# Designing a minibinder for a Bacillus FabZ family protein

The target is a 3-hydroxyacyl-ACP dehydratase of the FabZ family, from Bacillus.

Target sequence: MTYHIEAVLPHRHPFLFITEVKKTVDSIKVEGAYQINHDNMYVININGEKQFPSVLVVESLAQLSAFAEESHDNADSQELVFLTGLQDMQFLKPIYAGDLVELKVEIIRRRRGLTLIEGTASVNGDIVVKGHIKTKSS

Starting binder: GKNITLKEVNIKSEKDLEELEKEIEKLEGDEKLIAKNIFRIIKEHKDEFMKNATVAIDDDGNIAILFSLQ

Predicted structure:
């Protein structure tokens, strides 16, 4: 299985927030990564530290979820996916320029275009973002 | 954790960008700095952003950006 991100997702620079799709497990769990380069345009100085906005990692998790079971069978699909809510979302630690953000998503429930996704993002083994993401496809 | 119901703001025109800017100006502190930088990037890459991208705003005015296209 070859993960060609731009063949599956319509997002392009600077609105693509995953750099690698590592694997799919049981067709409902996806692992991937987002490498934050030191010159990433979203990085800003906050309290003397070059930080990447952790809120954008929510988008990373949503984008990664597109690689679950049905996306790889439908490479030409133009299904639109919208973020409709966050549940128990926690932003636990800052994310810095240079960080490799490890992403994991699991499809918890999918019914008639409504999807509940459990997501985590980690840096150096520490969870930095976690929670549930609600999406709707049209 | 926090349960957030997002208010969808569809960005289809320059007027929609102007409305988003007004919401960002209501923010304070670090949240405003973050949102203004994200907005600057959206404006600089407007044509790519407008390909069916959607911006969501929570009840506190924080911006969650979801760019999901076909």
């Amino acid at each position: 299985m070859t993960y060609h991100i731009e063949a599956v997702l319509p997002h392009r620079h600077p609105f693509l927030f995953i750099t690698e799709v590592k694997k799919t497990v049981d067709s409902i769990k996806v692992e991937g990564a987002y490498q934050i380069n030191h010159d990433n345009m979203y990085v800003i100085n906050i309290n003397g530290e070059k930080q990447f906005p952790s809120v954008l990692v929510v988008e990373s998790l949503a984008q990664l979820s597109a690689f679950a079971e049905e996306s790889h069978d439908n490479a030409d699909s133009q299904e639109l996916v919208f973020l409709t809510g966050l549940q128990d979302m926690q932003f636990l630690k800052p994310i810095y320029a240079g960080d490799l953000v490890e992403l994991k998503v699991e499809i918890i429930r999918r019914r008639r275009g409504l999807t509940l996704i459990e997501g985590t993002a980690s840096v150096n083994g520490d969870i930095v973002v976690k929670g549930h993401i609600k999406t709707k496809s049209s | 954790g926090k349960n957030i119901t997002l208010k969808e703001v569809n960005i289809k025109s320059e007027k929609d960008l102007e409305e988003l800017e007004k919401e960002i100006e209501k923010l304070e502190g670090d949240e405003k700095l973050i949102a203004k930088n994200i907005f600057r990037i959206i404006k600089e890459h407007k044509d790519e952003f407008m390909k069916n991208a959607t911006v969501a705003i929570d009840d506190d005015g924080n911006i969650a950006i979801l760019f999901s296209l076909q």

All structures and outcomes here are computed predictions, untested by experiment.

## Ala64Tyr/Phe67Gln

Problem: If built, would Ala64Tyr/Phe67Gln beat the starting design at binding the target?

Solution: Yes, it is predicted to. On the binder's third strand, Ala64 only grazes target Val55, whereas tyrosine reaches the hydrophobic Val55, Val58 and Leu86. Phe67 hardly meets target His11 and Glu59, while glutamine rests against both and bonds to Glu59 through its own backbone. Each swap plausibly suits its surroundings, though their shares cannot be separated. This candidate becomes the incumbent.

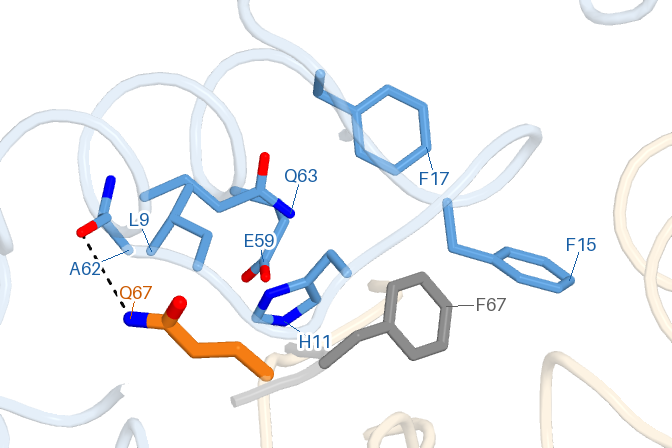
Phe67Gln near target His11 and Glu59, with the old side chain gray, the new one orange and target residues blue. Here and below, any dashes link polar atoms that lie close in one sampled model; the text goes by what most predictions agree on, which may be fewer bonds.

## Asn37Lys/Ala53Met

Problem: Is Asn37Lys/Ala53Met a tighter or a looser binder than the incumbent?

Solution: Tighter, by prediction. In the binder's second helix, Asn37 hydrogen-bonds to the backbone of target Met41 and Tyr42. Lysine keeps the Met41 bond and lies along Tyr42 as well as Ile44. On the second strand, Ala53 has no lasting contact, but methionine reaches target Phe15. The added nonpolar contact may explain the gain, and both swaps join the incumbent.

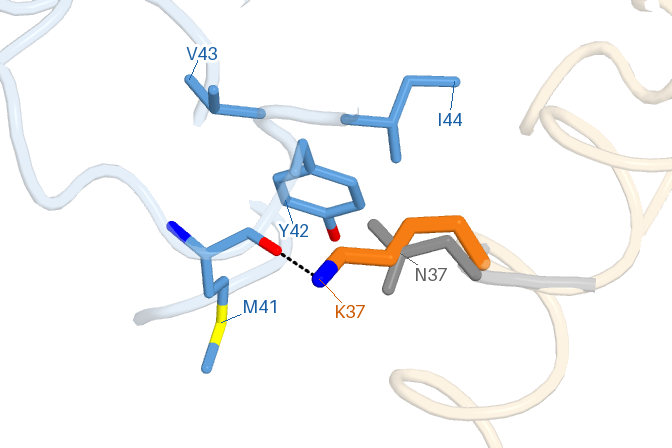
Asn37Lys beside target Met41, Tyr42 and Ile44.

## Lys37Ile/Ser68Ile

Problem: Suppose Lys37Ile/Ser68Ile is introduced. What happens to binding?

Solution: It is expected to weaken sharply, and no reliable bound structure emerges. Isoleucine cannot supply Lys37's side-chain hydrogen bond to target Met41. It is also bulkier than Ser68, a loop residue that skims target Leu80 and Phe82. Either swap could be responsible.

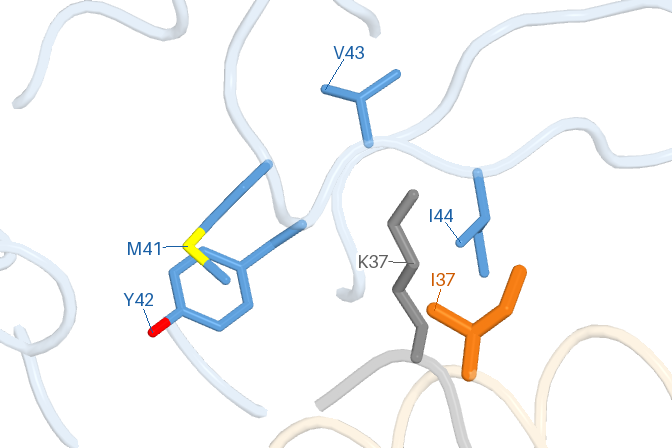
Lys37Ile with target Met41, Tyr42, Val43 and Ile44.

## Ile65Arg/Ser68Glu

Problem: Would an Ile65Arg/Ser68Glu candidate outbind the incumbent?

Solution: No, it is predicted to fall far short, with its placement on the target uncertain. Ile65, on the third strand, sits against target Leu56, and Ser68 lies near Leu80 and Phe82. Both swaps bring charge into nonpolar surroundings, where shedding water is probably costly.

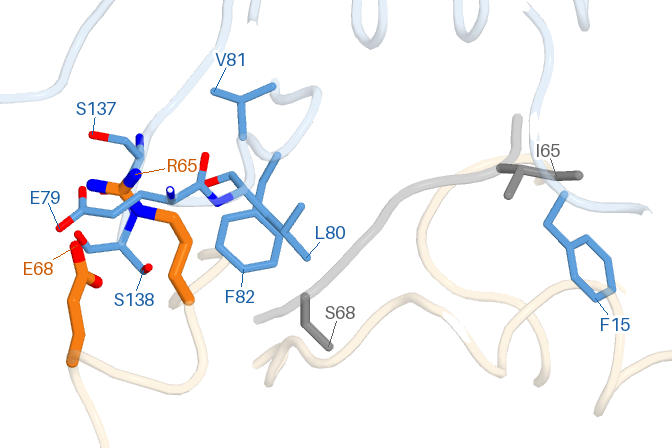
Ile65Arg/Ser68Glu laid onto the earlier design's pose, near target Phe15, Leu80 and Phe82.

## Lys37Arg/Gln67His

Problem: Does Lys37Arg/Gln67His bind more tightly or more loosely than the incumbent?

Solution: Neither; predicted affinity is about the same. Arginine preserves lysine's contacts and adds a bond to the backbone of target Val43. Gln67 now rests only on target His11, while histidine also meets Ala62 and hydrogen-bonds to Glu59. These polar replacements seem tolerated, but the extra contacts bring no evident gain. The incumbent keeps Lys37 and Gln67.

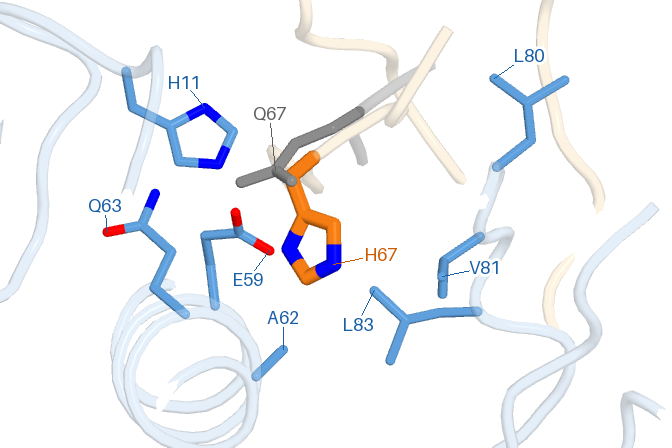
Gln67His among target His11, Glu59 and Ala62.

## His45Met/Gln67Val

Problem: What becomes of binding with His45Met/Gln67Val?

Solution: The prediction is a steep decline, with no dependable binding arrangement. His45, in the second helix, fits against target Pro14, Phe15 and Met41, and Gln67 against His11. Losing the histidine ring may spoil the first fit, and short, nonpolar valine may suit the second poorly.

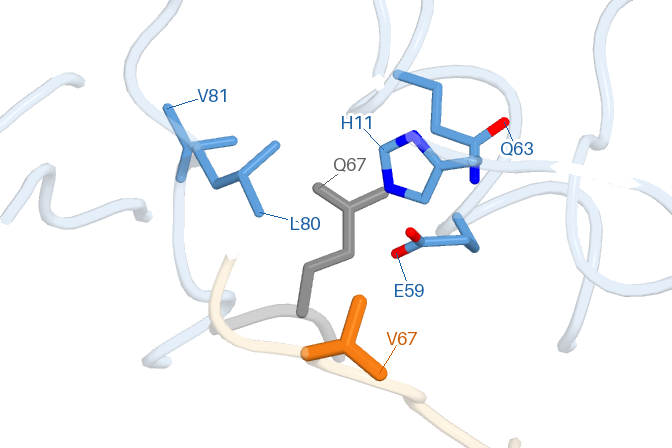
Gln67Val laid onto the earlier design's pose, near target His11, Glu59 and Gln63.

## Asn52Glu/Tyr64Val

Problem: Assuming Asn52Glu/Tyr64Val is made, does it surpass the incumbent?

Solution: Probably not; its computed binding is weaker. In a binder loop, Asn52's contact with target Pro10 gives way to a glutamate bond to the Arg12 backbone. Val64 retains target Val55 but misses Leu86, which tyrosine reaches, and binder Glu48 loses target Phe15. The lost packing may outweigh the new bond.

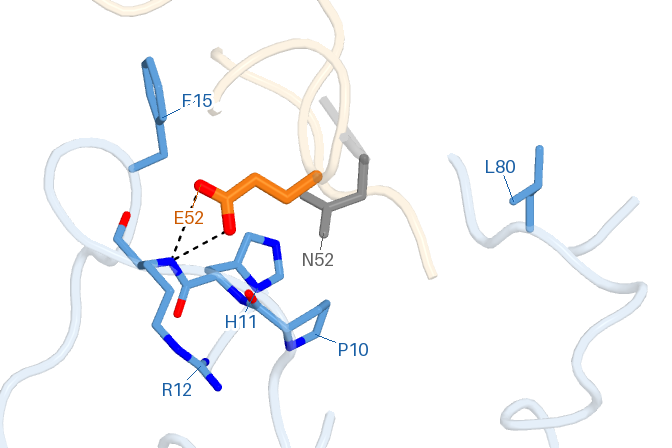
Asn52Glu near target Pro10, His11 and Arg12.

## Ile4Val/Ile38Trp

Problem: Relative to the incumbent, is Ile4Val/Ile38Trp tighter or looser?

Solution: Much looser, in the prediction. On the first strand, Val4 keeps isoleucine's backbone pairing and packing with target Leu86. In the second helix, Trp38 adds target Tyr42 to Ile38's contact with Leu56, but binder Asn3 and Ile34 lose target Gln87 and Ile46, respectively. The large ring may unsettle the fit, although the contacts hardly explain so large a drop.

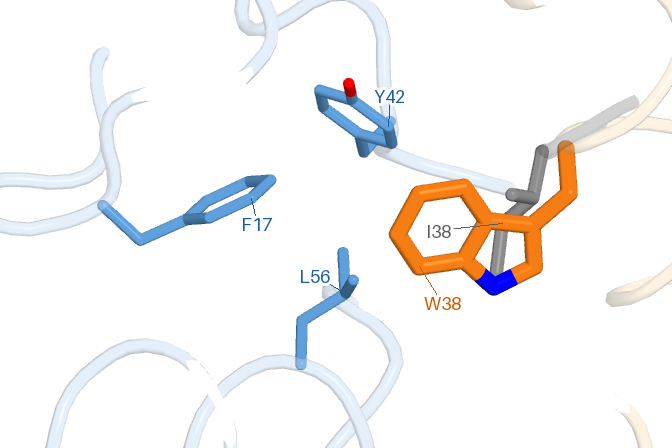
Ile38Trp with target Phe17, Tyr42 and Leu56.

## Ile34Tyr/Ile65Tyr

Problem: Suppose the binder carries Ile34Tyr/Ile65Tyr. How does binding respond?

Solution: It is predicted to weaken greatly. Tyr34, in the second helix, keeps isoleucine's contacts with target Ile44, Ile46 and Pro53, adding Phe52 and a hydrogen bond to Gln51. Tyr65 leaves target Leu56 for Glu59 and Leu83, while binder His45 loses target Met41 and Asn52 loses Pro10. The rings may displace a snug interface even as they make new contacts.

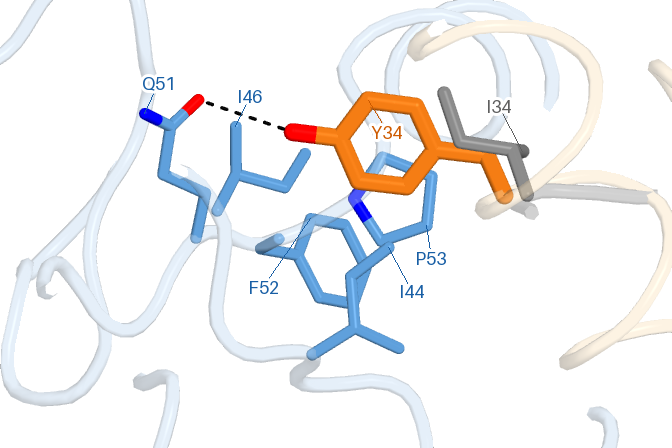
Ile34Tyr beside target Ile44, Ile46, Gln51, Phe52 and Pro53.

## Met53Phe/Gln67Leu

Problem: Would Met53Phe/Gln67Leu beat the incumbent at binding?

Solution: Probably not; it is modelled as weaker. Phe53 keeps methionine's contact with target Phe15 and adds His11. Leu67 retains target His11, reaches Gln63 and bonds to Glu59 through its backbone. These contacts do not explain the decline. A preference for polarity at 67 would fit the results with phenylalanine, glutamine, histidine, valine and leucine, but none is tested alone.

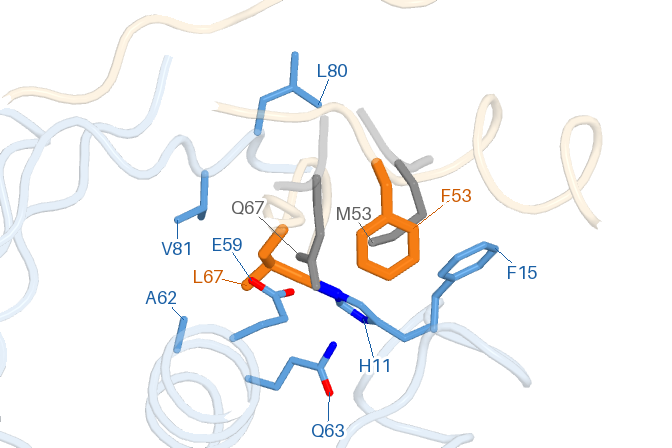
Met53Phe/Gln67Leu near target His11, Phe15, Glu59 and Gln63.

## Leu6Gly/Asn52Gln

Problem: Is the Leu6Gly/Asn52Gln candidate a tighter or a looser binder than the incumbent?

Solution: Looser, as computed. Leu6, on the first strand, lies along target Leu83 through Leu86 and pairs with the Thr84 backbone. Glycine holds none of this, probably because it lacks a side chain and makes the strand more flexible. Gln52 still meets target Pro10, so position 6 is the likelier cause.

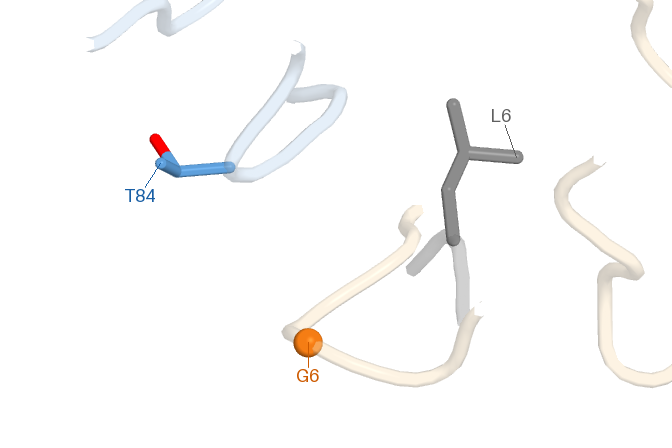
Leu6Gly near target Thr84, with the old binder laid onto the new pose.

## Ile38Leu/Ile65Val

Problem: What does introducing Ile38Leu/Ile65Val do to binding?

Solution: It is expected to weaken. Both isoleucines press on target Leu56. Leu38 keeps that contact and adds Tyr42, but the shorter Val65 only brushes Phe15, Leu56 and Glu59. This patch appears sensitive to shape, even when the replacements stay hydrophobic.

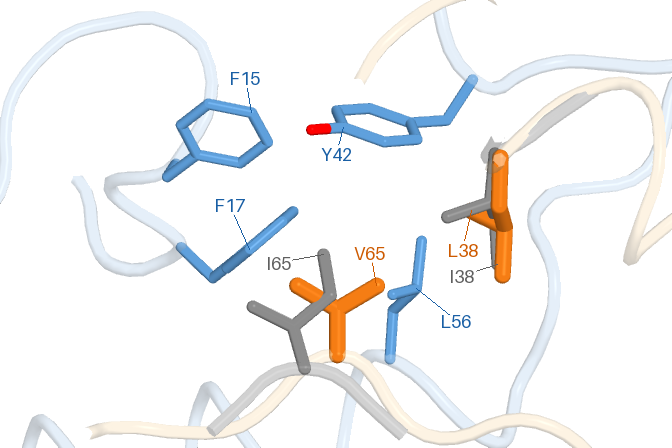
Ile38Leu/Ile65Val around target Phe15, Tyr42 and Leu56.

## Leu6Tyr/Leu33Met

Problem: If built, would Leu6Tyr/Leu33Met outdo the incumbent?

Solution: Probably not; they are predicted to be even. Tyr6 gives up leucine's contacts with target Leu83 and Thr84, but lies against Gly85 and Leu86 and bonds to the Gly85 backbone, which may compensate. In the second helix, Met33 merely skims target Ile44, as leucine does. Neither swap is kept.

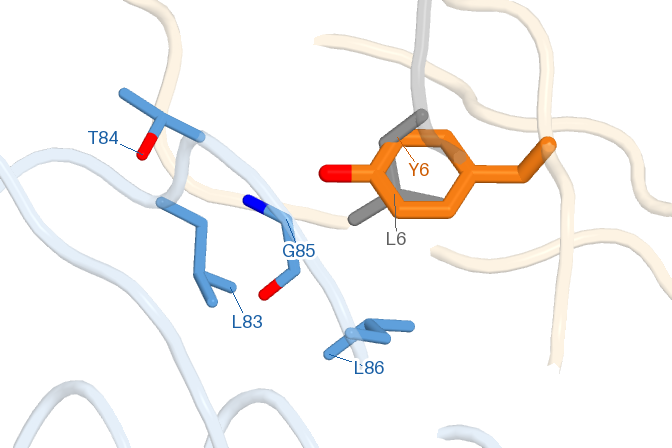
Leu6Tyr along target Leu83, Thr84, Gly85 and Leu86.

## Glu8Asp/Asp30Ile

Problem: Next to the incumbent, is Glu8Asp/Asp30Ile tighter or looser?

Solution: Neither; computed affinity roughly matches. Shortening Glu8, on the first strand, removes a faint contact with target Phe82. In the second helix, Ile30 settles against target Ile46, which aspartate only grazes. Both positions seem peripheral, and the incumbent stands.

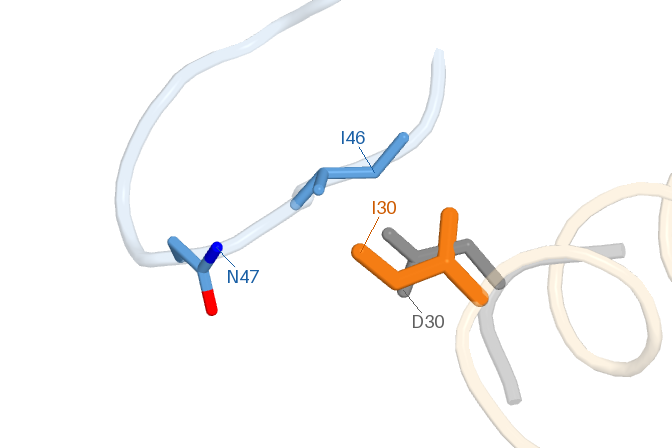
Asp30Ile beside target Ile46 and Asn47.

## Leu6Thr/Asn52Met

Problem: Suppose Leu6Thr/Asn52Met goes into the binder. What happens to binding?

Solution: The prediction is that it weakens. Met52 maintains asparagine's contact with target Pro10. Thr6, however, scarcely reaches target Thr84 and Gly85, and loses leucine's packing and backbone pairing. Taken with glycine and tyrosine, this suggests that position 6 needs a sizeable side chain.

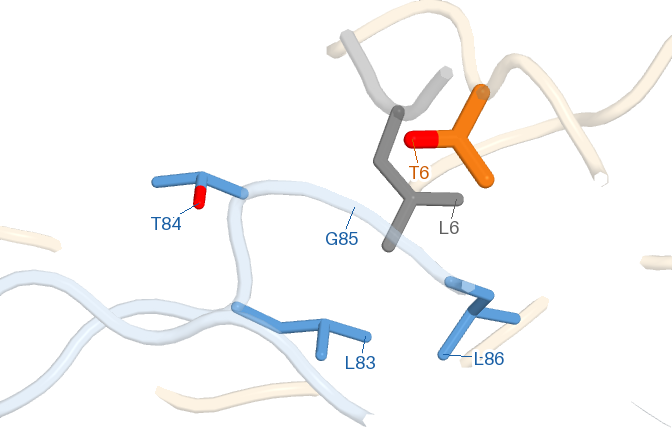
Leu6Thr along target Leu83, Thr84, Gly85 and Leu86.

## Leu33Phe/Ser68Val

Problem: Would a Leu33Phe/Ser68Val candidate bind better than the incumbent?

Solution: No, it is predicted to fall short. Phe33 firms up leucine's light touch on target Ile44, and Val68 does the same for serine's on Leu80, so the contacts leave the loss unexplained. Every candidate that replaces Ser68 fares worse, hinting that a small polar residue suits it, though a second swap is always present.

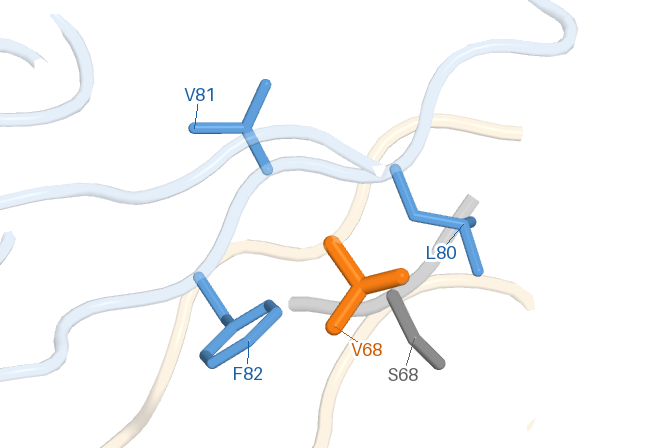
Ser68Val near target Leu80, Val81 and Phe82.

## The final design

The best design carries Asn37Lys/Ala53Met/Ala64Tyr/Phe67Gln. It is predicted to bind far better than the start, with a confidently modelled interface.

Final binder: GKNITLKEVNIKSEKDLEELEKEIEKLEGDEKLIAKKIFRIIKEHKDEFMKNMTVAIDDDGNIYILQSLQ

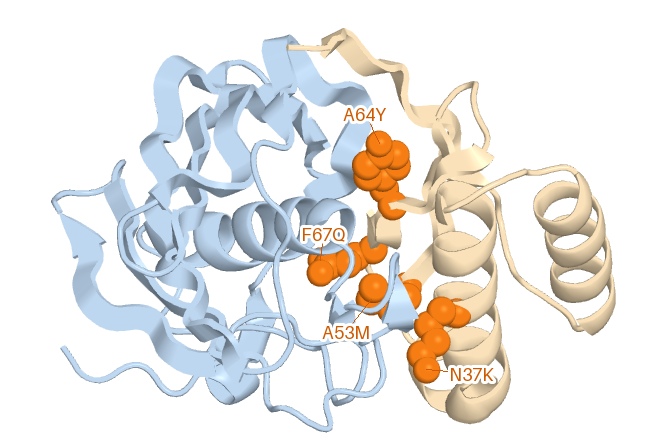
The whole final complex, with the target pale blue, the binder pale orange and the side chains that differ from the start as orange spheres.

## What the target wants from a binder

The predictions favor a first strand that pairs with the target's backbone, through binder Lys2, Ile4 and Leu6, along Thr84 to Met89. Position 6 appears to need bulk, as in leucine or tyrosine, rather than glycine or threonine.

In the second helix, they favor Ile34 against target Ile44, Ile46 and Pro53, and a long hydrogen-bond donor at 37, lysine or arginine, reaching the Met41 backbone. Binder Ile41, His45, Glu48, Phe49 and Met53 cluster around target Phe15, with Asn52 on nearby Pro10.

Target Leu56 seems best served by isoleucines at binder positions 38 and 65. The rest of the third strand favors a large residue such as Tyr64 over target Val55 and Leu86, Leu66 on Leu83, and glutamine or histidine at 67 beside His11.

The changes to avoid appear to be larger rings at 34, 38 or 65, a charged or shorter residue at 65, nonpolar residues at 37 or 67, and replacements for His45 or Ser68. Because every swap comes paired with another, these preferences are inferences, and added contacts alone often bring no predicted gain.